Biochemist: A cysteine sits on one of the target's strands, right where a 73-residue minibinder lies against it. The target is glyoxalase domain-containing protein 5, or possibly one domain of it.

Its sequence is: MTVKSIKDTTAFYSKILGMEVTTFKGDRKALCFGEQKFNLHEVGKEFEPKASHPVPGSLDICLITEAPLDEVIARLKACDVPIEEGPVPRTGATGPIMSIYFRDPDRNLIEVSNYISS

The binder starts as: QNYRPLVRIRARAPAEYADERRAYVDEILRRYNADPNYRVVVSEFRVGPDTVTATFDFYAAPGAPILELDLHF

Structure prediction before any mutation:
Amino acid sequence: MTVKSIKDTTAFYSKILGMEVTTFKGDRKALCFGEQKFNLHEVGKEFEPKASHPVPGSLDICLITEAPLDEVIARLKACDVPIEEGPVPRTGATGPIMSIYFRDPDRNLIEVSNYISS
Amino acid sequence: QNYRPLVRIRARAPAEYADERRAYVDEILRRYNADPNYRVVVSEFRVGPDTVTATFDFYAAPGAPILELDLHF
């Protein structure tokens, strides 16, 4: 992810989603969530590999969680983060999902989803 | 095999960069799909009047290491 401020981004995701911040290859930062990690680049300090003209806020990220959406909604409200849309049904990679949407500090769209059973 | 979904990422850029972004998408596909622990599918690549959009669906095999996402669109 290309971001305006690694400090602001890491604070946001650790507070809202409980993501763990890690350091790798000396001074590079990443956000860990479940079985993936998101490597972070600051604008103007990008490392390879990268697009020729990286753009902060260019991503819509869909995160699958086992946590009930009501708990995520409560965390967003407690942190004064507006819910932009949802809960609404959507189509996930392997089946229907229920999703909520909010924005991170770079205005990336974050979708947090549960798979719908039955 | 029993690949399971991890994360979906939709990325956007100004349409003037569409050719560069197409090449970047192809490189991401080659990198991640070379490792049998993971699979990535591009479910959308769209060039609109103002915006180029790419959608990546990432999957992992059972017991795969943590997926390192290095997408800088």
């Amino acid at each position: 992810m290309t971001v305006k401020s690694i400090k602001d981004t890491t604070a946001f995701y650790s507070k809202i989603l409980g993501m763990e911040v890690t350091t790798f290859k000396g001074d590079r930062k990443a956000l860990c969530f479940g079985e993936q990690k998101f490597n972070l680049h600051e604008v103007g300090k990008e490392f390879e590999p990268k697009a020729s003209h990286p753009v902060p806020g260019s991503l819509d990220i869909c995160l699958i969680t086992e946590a009930p959406l009501d708990e995520v909604i409560a965390r967003l409200k407690a942190c004064d983060v507006p819910i932009e849309e949802g809960p609404v049904p959507r189509t996930g990679a392997t089946g229907p999902i229920m999703s909520i949407y909010f924005r991170d500090p770079d205005r990336n769209l974050i979708e947090v989803s549960n798979y719908i059973s039955s | 095999q029993n690949y399971r979904p991890l994360v979906r990422i939709r990325a956007r850029a100004p349409a003037e960069y569409a050719d560069e972004r197409r090449a970047y998408v192809d490189e991401i596909l080659r990198r991640y799909n070379a490792d049998p622990n993971y699979r990535v599918v591009v479910s959308e690549f769209r060039v609109g009047p103002d915006t180029v959009t790419a959608t990546f669906d990432f999957y992992a095999a059972p017991g795969a290491p943590i997926l390192e996402l290095d997408l800088h669109f």

How do they fit together?

Structural biologist: The binder's first strand pairs with the target's Ser58, Asp60 and Cys62, and its fourth with the target's Glu35, Lys37 and Asn39. Every structure and outcome here is computed, with no assay behind it. Each mutant is compared with the baseline, the best design so far.

Biochemist: The binder's Leu6, on the first strand, only grazes the target's Glu35, Gln36 and Ile64. Where does L6K land relative to the baseline?

Structural biologist: About on par in the prediction, so Leu6 stays. The lysine forms a salt bridge with Glu35 and packs against Gln36, but the cost of stripping water from the charges may cancel the benefit.

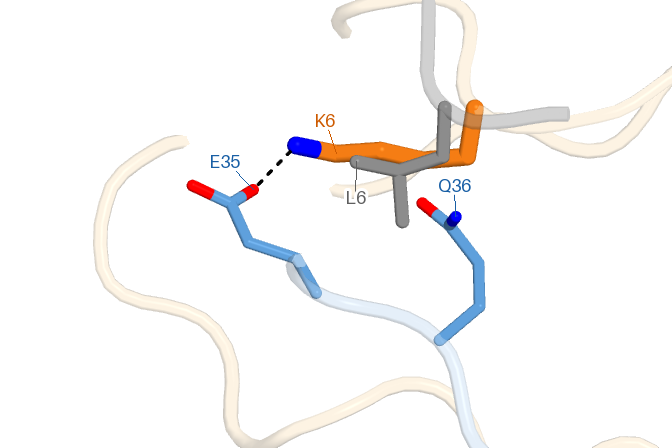
L6K beside the target's Glu35 and Gln36, with the old side chain gray, the new one orange and target residues blue. Throughout, dashed lines are the polar contacts of just the one model drawn; the description keeps to bonds found in a majority of the models.

Biochemist: Arg8, on the same strand, makes a backbone hydrogen bond with the target's Cys62. Can R8M out-bind the baseline?

Structural biologist: Yes, by a large predicted margin, and it becomes the new baseline. Methionine keeps the backbone bond and adds packing against Cys62. A flexible, nonpolar side chain probably suits the cysteine better than a charged one. Elsewhere, the binder's Asp70 gains a hydrogen bond to the target's His41.

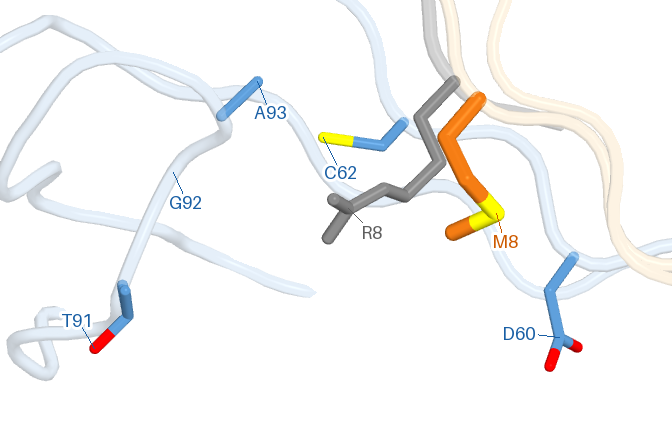
R8M with the target's Asp60, Cys62, Thr91, Gly92 and Ala93.

Biochemist: Ile66, in a binder loop, rests against the target's Glu35, Gln36 and Lys37. Does I66R leave binding intact?

Structural biologist: No, predicted binding is badly impaired. Arginine keeps those contacts, reaches the target's Cys32 and hydrogen-bonds to the backbone of Gly34. However, the binder's Val7 loses its packing on the target's Phe38, so the sheet may sit differently.

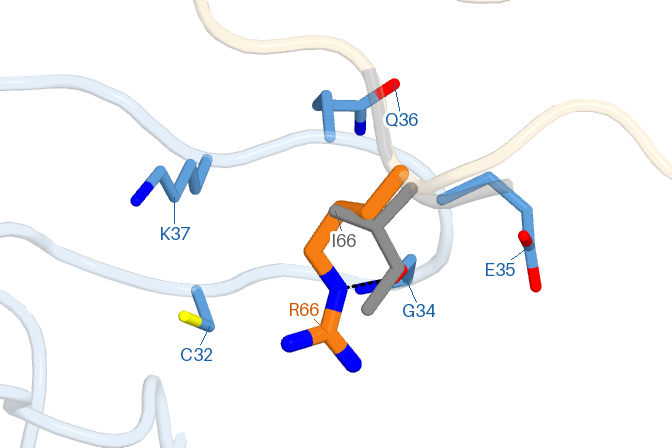
I66R with the target's Cys32, Gly34, Glu35, Gln36 and Lys37.

Biochemist: Leu69, on the fourth strand, packs against the target's Gln36 and Phe38 and pairs with the backbone of Lys37 and Asn39. If we make L69I, do we lose affinity?

Structural biologist: Yes, predicted affinity falls. Isoleucine has the same partners, but it branches closer to the backbone, which may spoil the fit against Phe38. The binder's Val7 also loses contact with that ring.

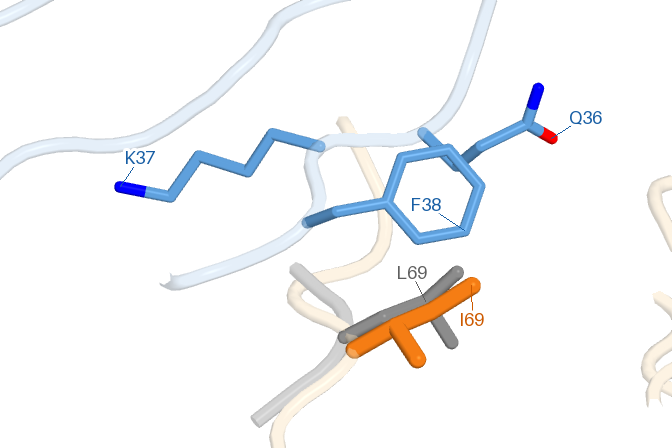
L69I with the target's Gln36, Lys37 and Phe38.

Biochemist: Ala11, on the first strand, brushes the target's Ser58 and Leu59. How does A11H compare with the baseline?

Structural biologist: It is predicted far below. Histidine hydrogen-bonds to Ser58 and packs against Leu59, but the binder's Arg12 next door loses a backbone hydrogen bond to Ser58. The ring may be too bulky for the end of this strand pairing.

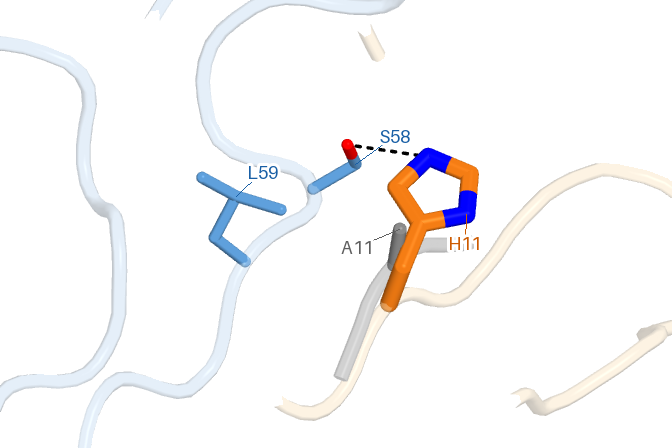
A11H beside the target's Ser58 and Leu59.

Biochemist: Back to the binder's Ile66, lying against the target's Glu35 through Lys37. Can I66L bind more tightly than the baseline?

Structural biologist: No, it falls far short in the model. Leucine touches the same three residues, and Val7 again comes off the target's Phe38. Isoleucine's shape may help set the loop, though the local contacts don't explain so large a drop.

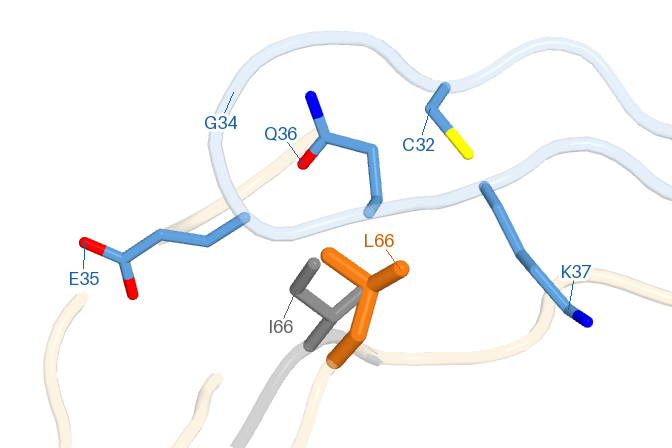
I66L with the target's Cys32, Gly34, Glu35, Gln36 and Lys37.

Biochemist: The binder's Leu6 now lightly touches the target's Glu35, Gln36, Cys62 and Ile64. Does binding survive L6Y?

Structural biologist: It is predicted to suffer heavily. The complex cannot be placed with confidence, so there are no new contacts to trust. Since lysine was tolerated in the starting design, perhaps the position accepts a flexible chain but not a broad, rigid ring.

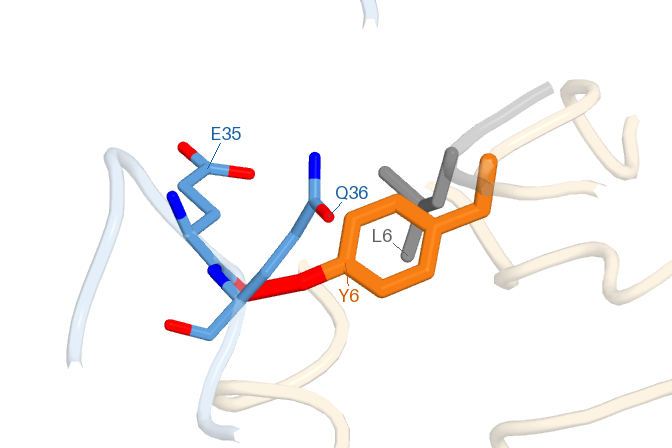
L6Y near the target's Glu35 and Gln36.

Biochemist: Arg4, early in the first strand, forms a salt bridge with the target's Glu35. Does R4K cost us affinity?

Structural biologist: Yes, predicted affinity falls sharply. Lysine keeps the charge but makes no lasting contact with the target. Arginine's longer reach and forked, hydrogen-bonding tip probably let it hold the glutamate.

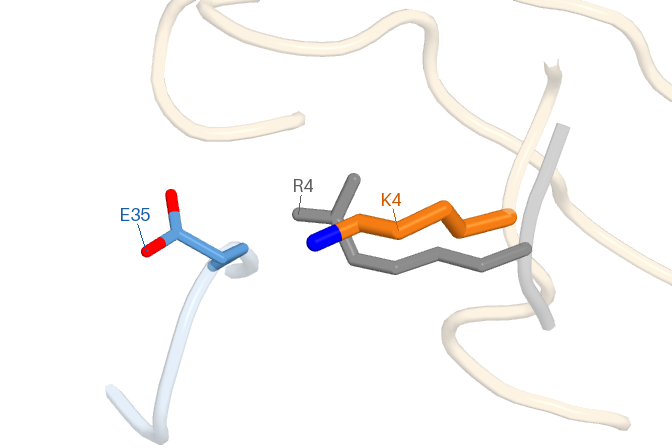
R4K near the target's Glu35.

Biochemist: Where does A11F land, given the binder alanine's faint contact with the target's Ser58 and Leu59?

Structural biologist: Far below the baseline, by prediction. For all its size, phenylalanine still only skims those residues, and the binder's Glu20 loses its hydrogen bond to the target's His53. As with histidine, a ring here seems to disturb the fit elsewhere.

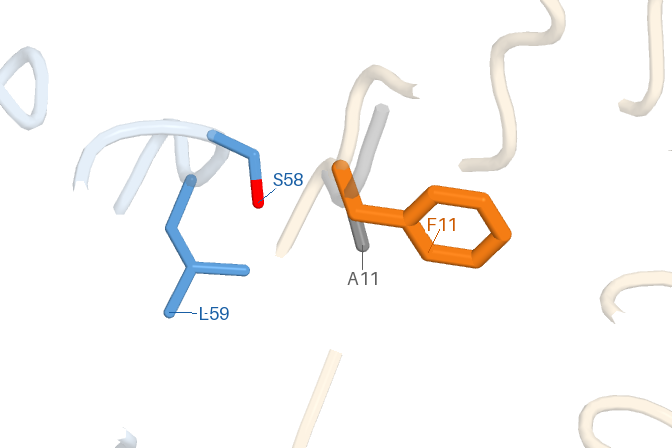
A11F beside the target's Ser58 and Leu59.

Biochemist: Can R4M, replacing the binder arginine that pairs with the target's Glu35, out-bind the baseline?

Structural biologist: No, it is expected to fall well short. Methionine finds no stable partner on the target. The side chain that suited the cysteine has no charge to offer a glutamate, which likely explains the difference.

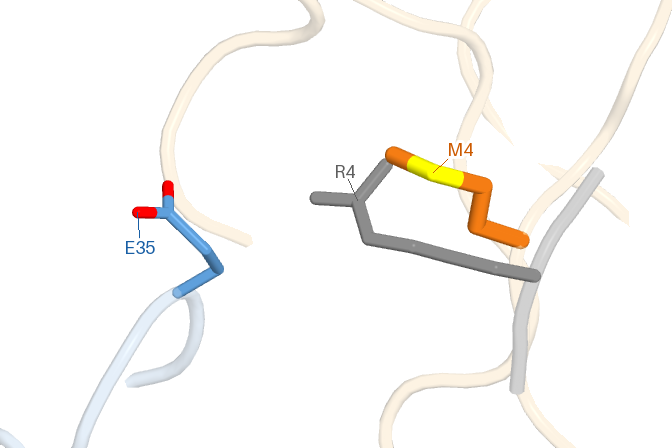
R4M near the target's Glu35.

Biochemist: Arg10, on the first strand, engages the target's Asp60 through a backbone hydrogen bond, packing and a salt bridge. Does R10K leave binding intact?

Structural biologist: No, the model shows a large loss. Lysine keeps the backbone bond and packing, but the salt bridge disappears. As at position 4, the geometry of arginine appears to matter along with its charge.

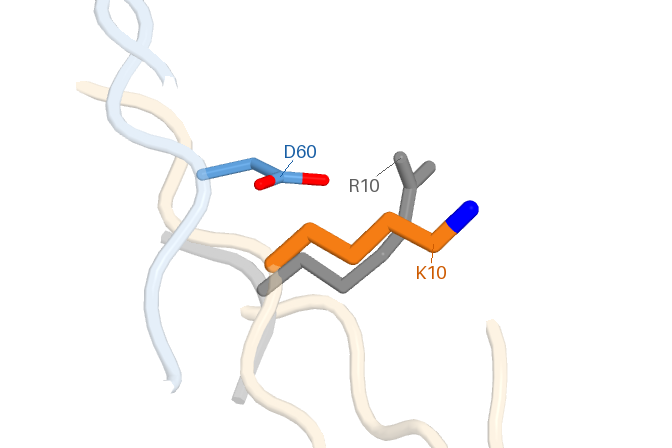
R10K beside the target's Asp60.

Biochemist: And if R4Y puts tyrosine in place of the binder's bridge to the target's Glu35, do we lose affinity?

Structural biologist: Yes, a great deal in the prediction. Tyrosine hardly reaches Glu35. Lysine, methionine and tyrosine all give up the salt bridge, which makes it the likely common cause.

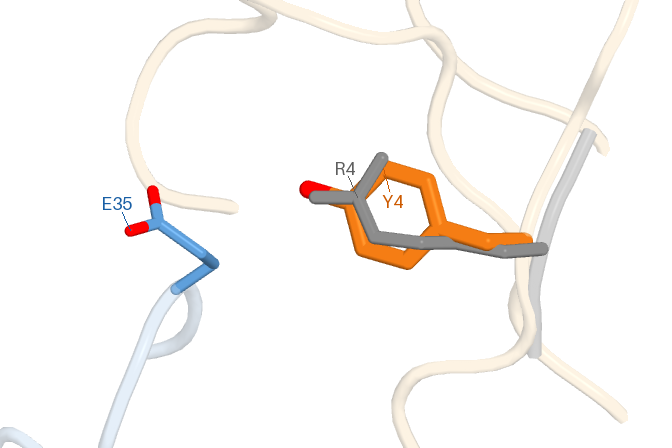
R4Y near the target's Glu35.

Biochemist: Leu71, in the binder's tail, makes a backbone hydrogen bond with the target's Met1. Where does L71F stand against the baseline?

Structural biologist: Its predicted binding is far weaker. Phenylalanine keeps that bond and adds packing against the target's Leu59, but the binder's Arg12 and His72 lose backbone hydrogen bonds to the target's Ser58 and Ser52, respectively. The larger ring may push its neighbors out of position.

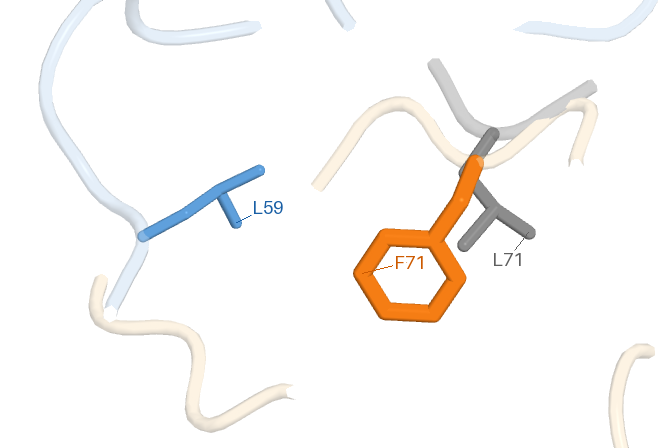
L71F beside the target's Leu59.

Biochemist: The binder's Leu69 lies against the target's Gln36 and Phe38. Can L69W beat the baseline?

Structural biologist: No, it is predicted to fall far short. Tryptophan keeps the strand pairing, hydrogen-bonds to Gln36 and packs against Phe38 and the target's Ile61. Yet the binder's Val7 loses Phe38, as it did with isoleucine here. Leucine's shape may let both binder residues share that ring.

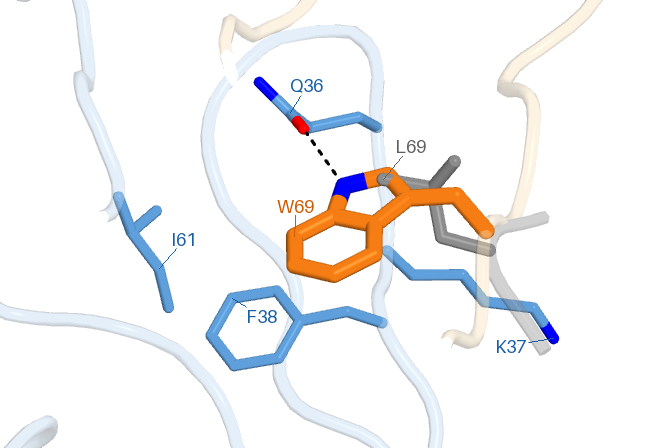
L69W with the target's Gln36, Lys37, Phe38 and Ile61.

Biochemist: Pro5, on the first strand, sits against the target's Ala93 and Thr94. Does P5F leave binding intact?

Structural biologist: Yes, and it improves predicted binding, so this mutant becomes the baseline, carrying R8M with it. Phenylalanine keeps Ala93, gives up Thr94 and reaches the target's Ile64. It probably covers this nonpolar patch better than the compact proline does.

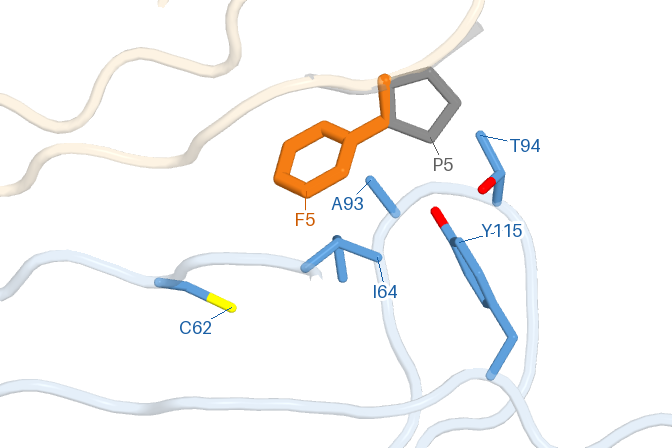
P5F with the target's Cys62, Ile64, Ala93, Thr94 and Tyr115.

Biochemist: On this baseline, the binder's Ile66 still packs against the target's Glu35, Gln36 and Lys37. If we make I66R now, do we lose affinity?

Structural biologist: No, predicted affinity is about the same, and Ile66 stays. Arginine again adds the target's Cys32 and the Gly34 backbone, so its own contacts don't explain the different outcome. This time Val7 stays on the target's Phe38, and the binder's Phe5 may be steadying the interface.

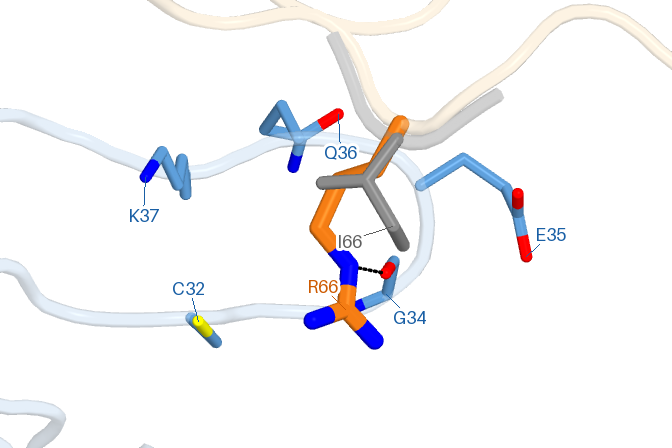
I66R on the Phe5 baseline, with the target's Cys32, Gly34, Glu35, Gln36 and Lys37.

Biochemist: Which design comes out best overall?

Structural biologist: P5F+R8M, which has a confidently modelled interface and is predicted to bind far better than the start.

Its sequence is: QNYRFLVMIRARAPAEYADERRAYVDEILRRYNADPNYRVVVSEFRVGPDTVTATFDFYAAPGAPILELDLHF

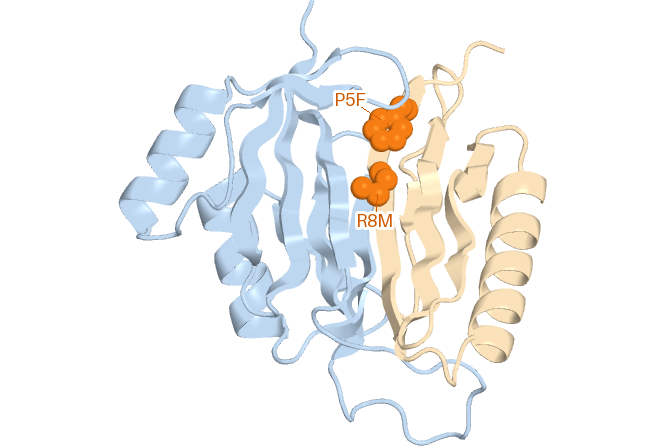
The whole final complex, with the target pale blue, the binder pale orange and the side chains changed from the start as orange spheres.

Biochemist: So what does this target want from a binder?

Structural biologist: The predictions favor two paired strands with nonpolar side chains in specific places: the binder's Met8 on the target's Cys62, Phe5 on Ile64 and Ala93, and Val7 and Leu69 on Phe38. They favor arginine at binder position 10, facing the target's Asp60, where Arg12 also forms a salt bridge. Arginine is preferred at position 4 too, although its bridge to the target's Glu35 is not among the final model's contacts. Isoleucine is the safest choice at 66, where arginine is tolerated only alongside Phe5.

The predictions argue against the rings tried at binder positions 4, 6, 11, 69 and 71. They also disfavor seemingly mild changes: lysine for arginine at 4 or 10, and exchanging leucine and isoleucine at 66 or 69. An added contact is no guarantee of better predicted binding, especially when hydrogen bonds or packing are lost elsewhere.